How does a small protein hold a surface that mixes lysines and arginines, which want polar partners, with tyrosine rings and small residues that want to be covered? That is the problem posed by this site on a PadR family transcriptional regulator from Actinoplanes rishiriensis. Every structure and every effect on binding described here comes from computation, not experiment.

Target sequence (possibly one domain of the protein): MQRVDTTQLLKGVLDLAVLAVLRDEDGYGYDILRRLRAAGLDDVGDASVYGTLRRLFNAGFLNTYVVPSDEGPHRKYYALNAAGRAELQRSGKIWQGFASIMEDLLRDRGAA

Starting binder, an 81-residue minibinder: QDLFDYLFDEDYPRVVREPVDPDFYRYFRREFRDFFDEYLAEAAADGDYFGDSEEDQLEFYFMLADMYPYYRRRYLRRRRQ

In silico complex, binder last:
């Protein structure tokens, strides 16, 4: 069973995915989860999204603010700061290079 | 009891005023505990401590507030089959 290995891979990808979602628009935890799933990451768990947000905040990539809600409780929003935008660019380039390598490797096995 | 009293605690803004259903409340407590245990395990794996600071307690409240309506909608859908 390889679920543990897949979970570790998803952890690294999830950081980049959350940064990318926040680049487009600030959000609170559940909202970010919905946007990730709408983008096709259906297997992302809510605990992993909140853990990712805490990790990115502790790394200095996010600002937070509280927004009062007319229809419910106050919500804590996350926003990408300048360091977070730089990290998204850096990690995005690394991912693009990695994805290119994997595409080439997966294509070349088809010679048989 | 002590963990979920934040939902009804008047010291926090926009606390849920009334439980909808005792069966839902029991369902929500179980589901949120499973979520939070997984969250704590991921934090521990990163060497992060989620403790008893005021900031961590407030973060816990925001997670409750975020998840409560989602779990309620899921519960009501299941109850109808």
């Amino acid at each position: 069973m390889q679920r543990v290995d897949t979970t570790q891979l998803l952890k690294g990808v999830l950081d980049l995915a959350v940064l990318a979602v926040l680049r487009d628009e600030d959000g609170y935890g559940y909202d970010i989860l919905r946007r990730l799933r709408a983008a096709g990451l259906d297997d992302v768990g809510d605990a992993s999204v909140y853990g990712t947000l805490r990790r990115l905040f502790n790394a200095g990539f996010l600002n937070t603010y509280v927004v009062p809600s007319d229809e419910g409780p106050h919500r804590k929003y996350y926003a990408l700061n300048a360091a977070g935008r730089a990290e998204l660019q850096r990690s995005g380039k690394i991912w693009q290079g990695f994805a290119s390598i994997m595409e080439d490797l997966l294509r070349d096995r088809g010679a048989a | 009891q002590d963990l979920f009293d934040y939902l009804f605690d008047e010291d926090y803004p926009r606390v849920v005023r009334e439980p909808v259903d005792p069966d839902f409340y029991r369902y929500f407590r179980r589901e949120f505990r499973d979520f939070f245990d997984e969250y704590l395990a991921e934090a521990a794996a990163d060497g992060d401590y989620f403790g008893d600071s005021e900031e961590d307690q407030l973060e816990f409240y925001f997670m409750l507030a975020d998840m409560y309506p989602y779990y309620r909608r899921r519960y009501l859908r299941r109850r109808r089959q």

The binder meets the target mainly through its second and third helices and the loop between them. Swaps always refer to the binder. Each trial is compared with the parent, the best design so far, which is initially the starting binder.

## Trial 1: D56N

Does D56N damage the interface? No, predicted binding holds. Asp56, in the binder's third helix, forms a salt bridge with target Arg54, whereas the neutral asparagine finds no steady partner. Binder Glu59 also shifts from Arg54 to target Lys76, and binder Tyr70 settles against target Arg34, which may offset the loss. The parent stays.

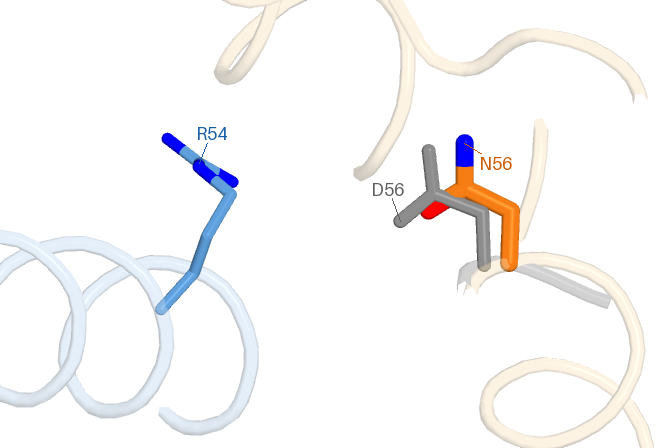
D56N beside target Arg54, with the old side chain in gray, the new one in orange and target residues in blue. These views use one predicted model apiece and draw its polar contacts as dashes; the discussion ignores those that don't recur across predictions.

## Trial 2: Y39A/E42K/E59L

Before Y39A/E42K/E59L goes on an order sheet, does it hurt binding? Yes, predicted binding suffers badly, and the variant is dropped. In the parent's second helix, Tyr39 covers target Tyr50 and Gly51, and Glu42 hydrogen-bonds to target Ser48. Binder Glu59 pairs with target Arg54. The variant cannot be placed reliably, so the cause is uncertain, but it removes a ring and two acids and adds a positive charge facing an already basic site.

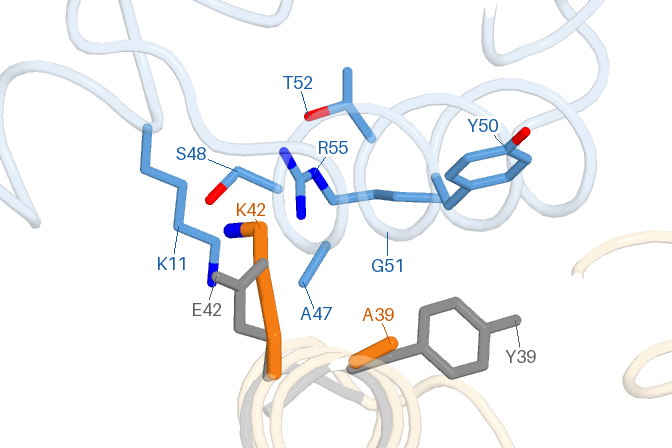
Y39A and E42K overlaid on the parent's pose, near target Lys11, Ser48, Tyr50, Gly51 and Arg55.

## Trial 3: F35H/F62W/Y70F

Briefly, what does F35H/F62W/Y70F do to binding? It sharply impairs it in the prediction, so the parent stays. Binder Phe35 lies against target Asp46, Ala47 and Tyr50; binder Phe62 against Val66, His74, Arg75 and Lys76; and binder Tyr70 against Tyr30. No dependable pose emerges for the variant. Histidine may be too polar or tryptophan too bulky, but the swaps cannot be judged separately.

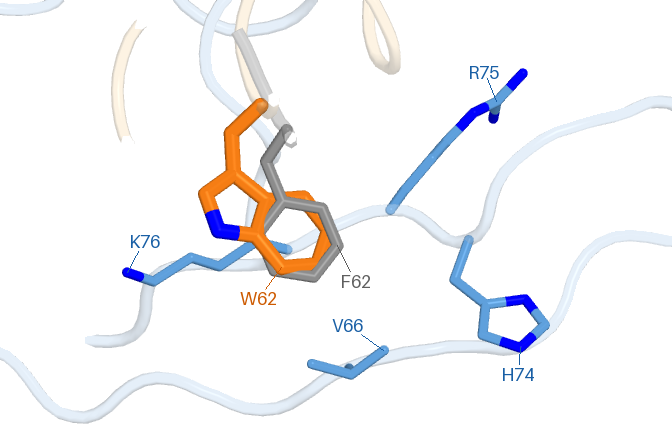
F62W with target Val66, His74, Arg75 and Lys76.

## Trial 4: E10Y/D56N/E59D

What is the likely effect of E10Y/D56N/E59D? A gain in predicted binding, and this design becomes the parent. Binder Asn56 now hydrogen-bonds to target Arg54, and the shorter Asp59 pairs with both Arg54 and Lys76. Position 10, in the first helix, has no steady target contact before or after. Binder Tyr39 gains a hydrogen bond to Arg54 and binder Tyr61 engages target Pro73 and His74, while binder Pro13, Tyr49 and Phe50 lose contacts. D56N alone was neutral, so the gain presumably needs at least one of the other swaps.

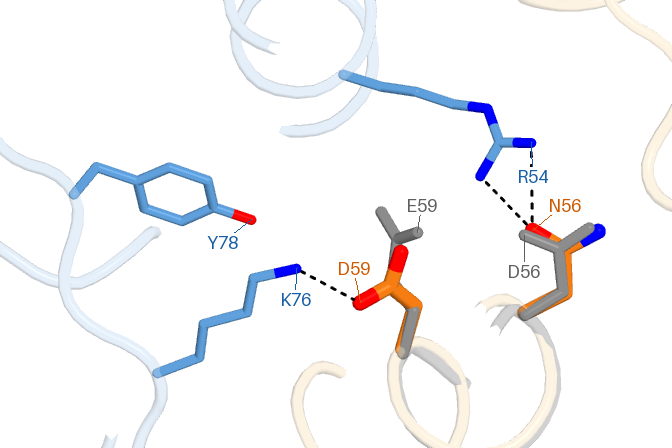
E59D and D56N with target Arg54, Lys76 and Tyr78.

## Trial 5: E38N/E42M/D48Q

Does E38N/E42M/D48Q weaken the interface? No, modelled binding is about the same, and the parent stays. Binder Asn38 only grazes target Ala47, where the glutamate rested. Met42 trades a hydrogen bond to target Ser48 for packing across Ala47, Ser48 and Gly51. In the binder's loop, Gln48 gives up the salt bridge to target Arg54 but hydrogen-bonds to it and to Asn58. These exchanges appear to balance.

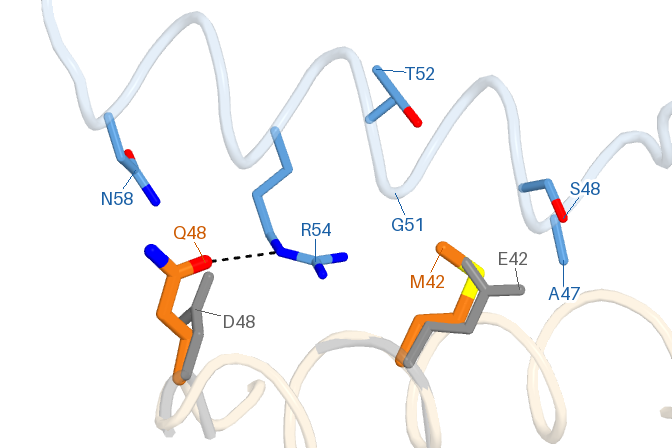
E42M and D48Q with target Ala47, Ser48, Gly51, Arg54 and Asn58.

## Trial 6: F35Y/N56E/P69E

Would F35Y/N56E/P69E cost any binding? Yes, predicted binding suffers, and the variant is set aside. Binder Tyr35 keeps target Asp46 and Ala47 but loses the contact with Tyr50. Glu56 fails to keep the asparagine's hydrogen bond to target Arg54, and binder Tyr39 loses its own. Glu69, replacing a third-helix proline that only grazed target Arg75, pairs with that arginine and touches Tyr30, but this apparently does not make up the difference.

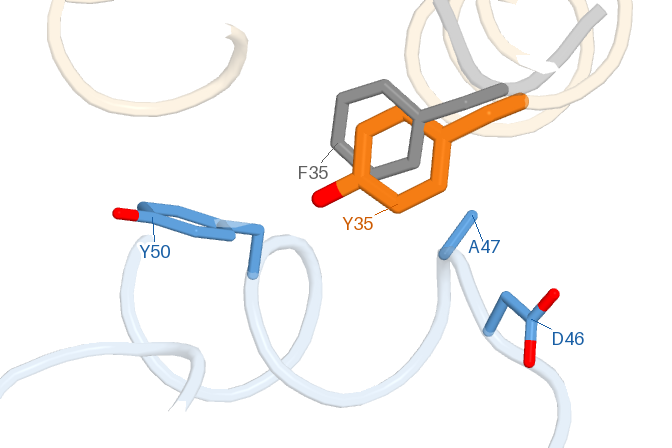
F35Y with target Asp46, Ala47 and Tyr50.

## Trial 7: F50Y

In short, how does F50Y affect binding? It has no real predicted effect, and the parent stays. Phe50, in the binder's loop, only brushes target Arg54, and the tyrosine's added hydroxyl finds no steady partner on the target.

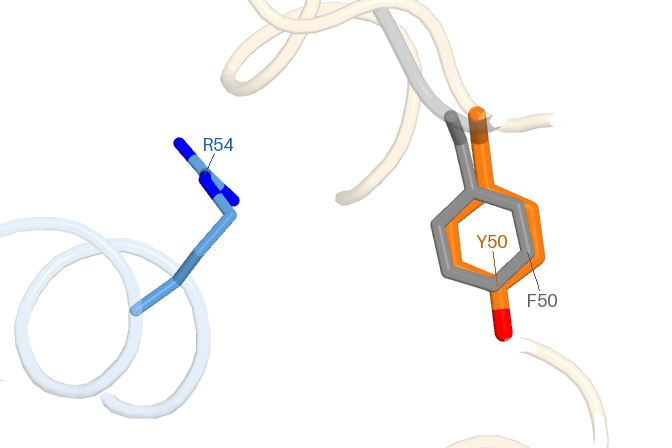
F50Y near target Arg54.

## Trial 8: R17P

What should we expect from R17P? Likely no real change in binding, so it is not kept. Binder Arg17 sits in a loop and skims target Gly72 and Pro73. Proline loses that faint contact, which seems to matter little.

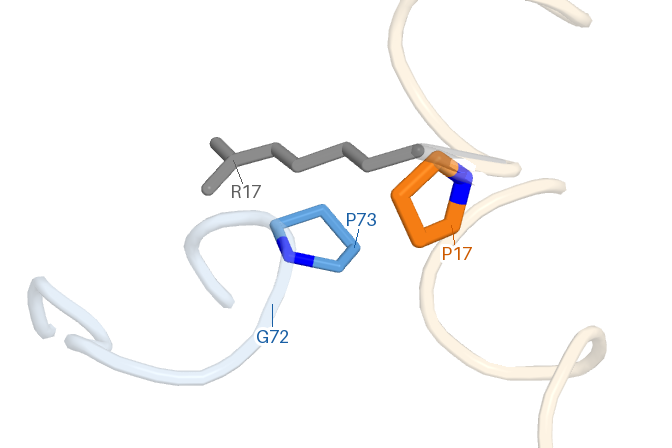
R17P near target Gly72 and Pro73.

## Trial 9: F35E/D46Q/D59G

Does F35E/D46Q/D59G damage the interface? Yes, predicted binding falls steeply, and the parent stays. The variant has no trustworthy pose, so any explanation is an inference. Glu35 would put an acid beside target Asp46, where a ring used to pack. The other swaps remove the binder's Asp46, which pairs with target Arg55, and its Asp59, which pairs with Arg54 and Lys76. Glycine may also loosen the third helix.

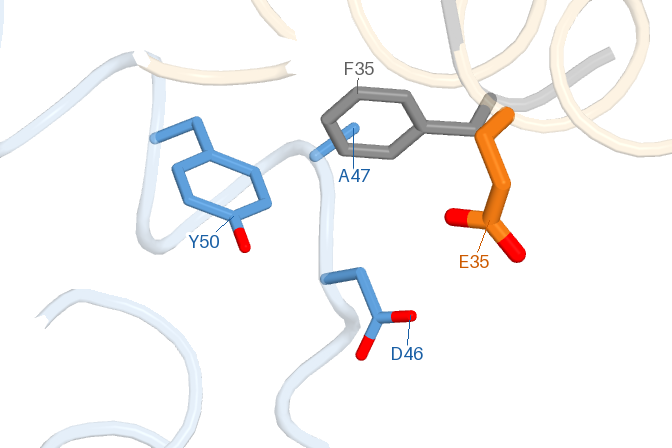
F35E with target Asp46, Ala47 and Tyr50.

## Trial 10: F50K

Before ordering F50K, should we expect it to hurt binding? No, it is essentially neutral in the prediction and is not carried forward. The binder's lysine makes no steady target contact where phenylalanine brushed Arg54. Binder Val15 takes over from Tyr61 against target Pro73. As with tyrosine, this loop position seems to contribute little.

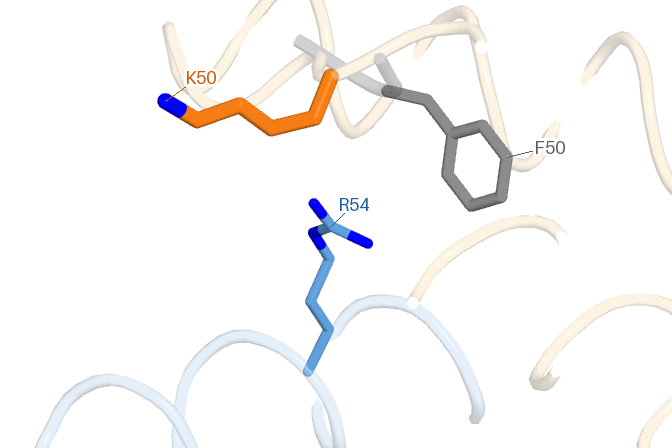
F50K near target Arg54.

## Trial 11: A43L

Briefly, what does A43L do to binding? It improves it in the prediction, giving a new parent. Ala43, in the binder's second helix, has no steady target contact, while leucine reaches target Arg54 and packs against it. Arginine has a hydrocarbon stem and a flat head, so it can take a nonpolar neighbour alongside its polar partners, which probably explains the gain.

The binder's Tyr49 backbone also regains a hydrogen bond to Arg54, and its Asp46 packs against target Arg55. The gain comes even though binder Asp48 stops packing on Arg54 and binder Glu38 leaves target Ala47 to lie near the like-charged target Asp46.

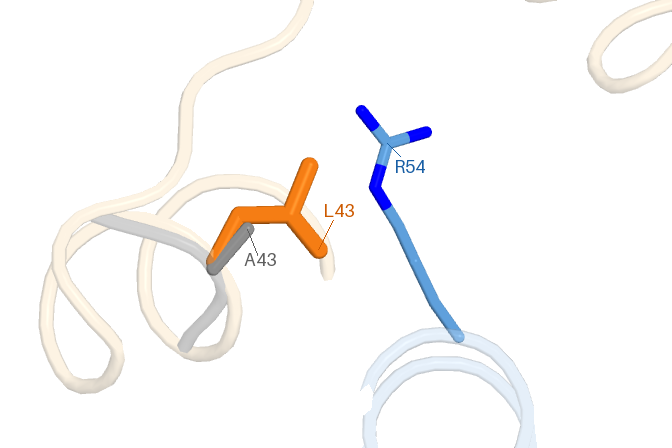
A43L with target Arg54.

## Trial 12: Y49R

What is the likely effect of Y49R? Little change in predicted binding, so the parent stays. This binder loop residue hydrogen-bonds to target Arg54 through its backbone, which arginine does just as tyrosine did. Binder Tyr70 loses a hydrogen bond to target Arg34 without evident cost.

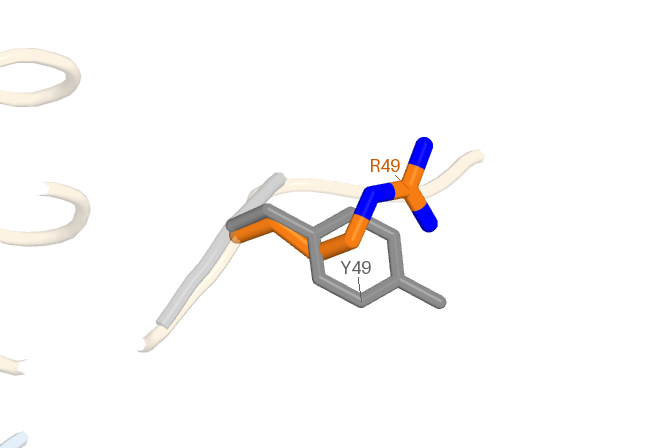
Y49R, with no target residue close enough to be drawn.

## Trial 13: L43I/A45G/D66Q

Does L43I/A45G/D66Q harm the interface? Yes, predicted binding drops greatly, and the variant is discarded. Ile43 still packs against target Arg54, and Gly45 loses only the alanine's faint touch on target Lys11. In the third helix, Gln66 keeps the aspartate's contact with target Tyr28 and hydrogen bond to Tyr50. However, it stops packing against Tyr50 and bonds to the backbone of Lys76 instead of Gly29.

Binder Asp46 and Asp48 also lose their salt bridges to target Arg55 and Arg54. Either the longer side chain at 66 or a second helix unsettled by glycine and branched isoleucine could be responsible.

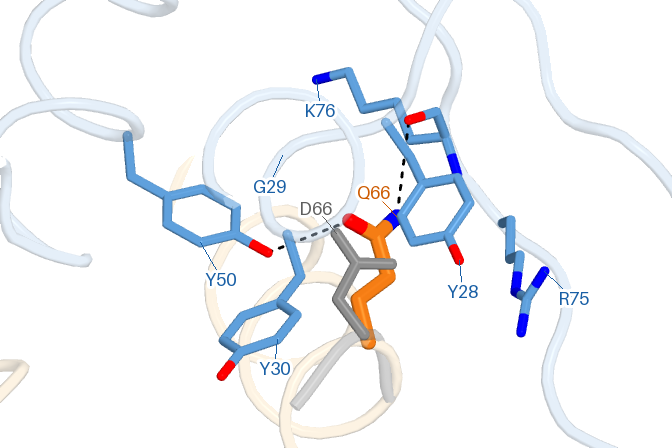
D66Q with target Tyr28, Gly29, Tyr30, Tyr50, Arg75 and Lys76.

## Trial 14: Y39I/F62P/D66V

If we ordered Y39I/F62P/D66V, would binding be expected to suffer? Yes, the predicted loss is large, and the parent stays. No reliable pose is found. Binder Ile39 cannot supply the tyrosine's hydrogen bond to target Arg54, nor Val66 the aspartate's bonds to target Gly29 and Tyr50. Pro62 removes the ring lying against target Val66 and His74 through Lys76, and may kink the third helix. Any of these could contribute.

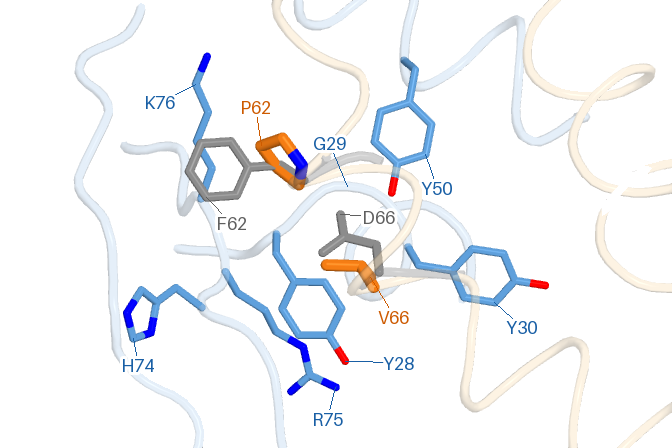
D66V and F62P with target Tyr28, Gly29, Tyr50, His74, Arg75 and Lys76.

## Trial 15: R17K/F35Y/N56W

In short, how does R17K/F35Y/N56W affect binding? It strongly impairs it in the prediction, so it is not kept. Binder Lys17 grazes target Gly72 as arginine did, and this time Tyr35 retains all the phenylalanine's partners. Trp56 loses the hydrogen bond to target Arg54. Binder Tyr39 and Asp48 lose their bonds to Arg54 and Asn58 respectively, although binder Glu55 gains a salt bridge to Arg54.

As in trial 6, disturbance around Arg54 is a plausible cause. Both variants also carry F35Y, so its share remains unknown.

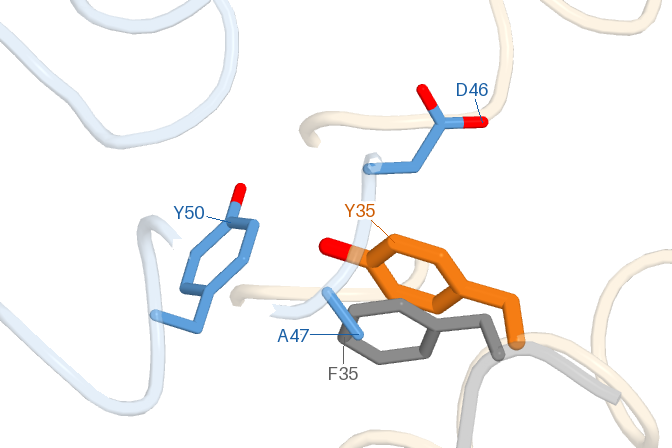
F35Y with target Asp46, Ala47 and Tyr50.

## Trial 16: D59Q/Y61M/F62Y

What should we expect from D59Q/Y61M/F62Y? Likely no real change in binding, and the parent stays. Binder Gln59 replaces a salt bridge to target Lys76 with hydrogen bonds to Lys76 and Tyr78. Met61 loses the tyrosine's contacts with target Pro73 and His74. Tyr62 still lies against His74 and Lys76, though no longer Val66 or Arg75. The new hydrogen bonds may compensate, or the lost contacts may be minor.

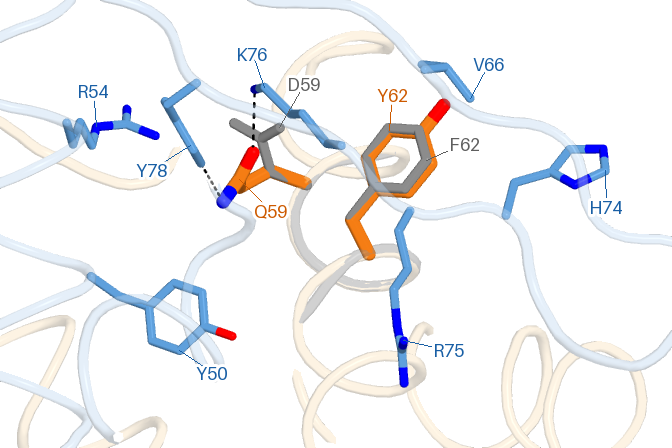
F62Y and D59Q with target Val66, His74, Arg75, Lys76 and Tyr78.

## Trial 17: Y61Q

Does Y61Q damage the interface? No, predicted binding holds, and the parent stays. Glutamine gives up the packing against target Pro73 and the hydrogen bond to the His74 backbone, and binder Met67 leaves target Tyr50. With the previous trial, this suggests that binder Tyr61 is dispensable.

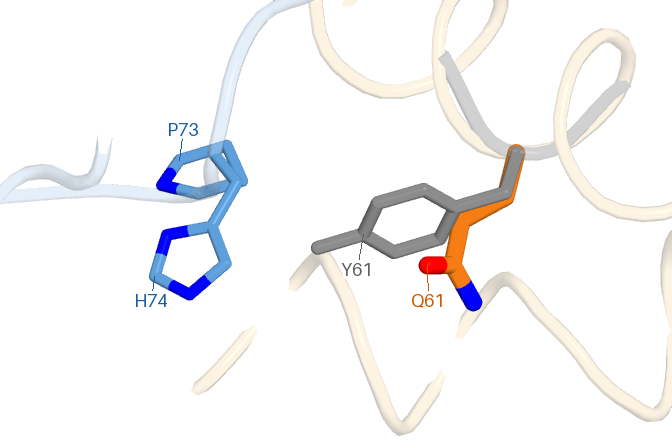
Y61Q near target Pro73 and His74.

## What this target wants

The best design is the one from trial 11, carrying E10Y/A43L/D56N/E59D. Its predicted binding is far better than the starting binder's, and its interface is modelled with confidence.

Final sequence: QDLFDYLFDYDYPRVVREPVDPDFYRYFRREFRDFFDEYLAELAADGDYFGDSEENQLDFYFMLADMYPYYRRRYLRRRRQ

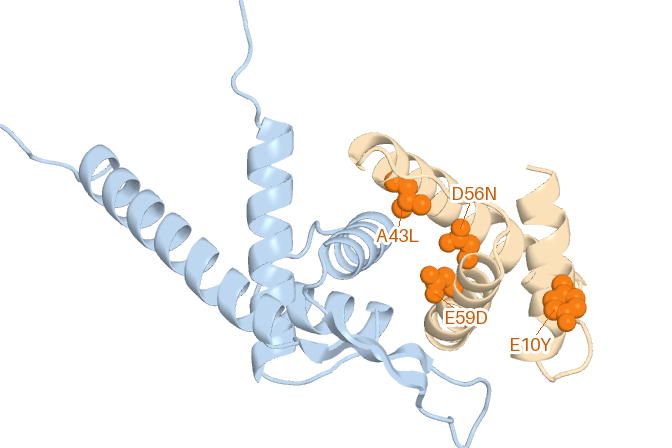
The whole final complex, with the target in pale blue, the binder in pale orange and the side chains that differ from the start as orange spheres.

The predictions favor surrounding target Arg54 with mixed chemistry: nonpolar packing from binder Leu43, hydrogen bonds from Tyr39, Asn56 and the backbone at 49, and an acid or amide at 48. Only the leucine shows a gain as a single swap. An acid at binder position 46 suits target Lys11 and Arg55, while aspartate or glutamine at 59 serves Lys76.

They also favor keeping binder Phe35 and Tyr39 against target Tyr50, a phenylalanine or tyrosine at 62 beside target His74 and Lys76, and the short Asp66 bonded to target Gly29 and Tyr50. This evidence comes from combined swaps, so the weight of each position is uncertain. Binder positions 17, 49, 50 and 61 tolerate the single swaps tried.

The predictions disfavor variants that strip several rings or acids at once, put glycine or proline into the contacting helices, or combine tyrosine at 35 with glutamate or tryptophan at 56.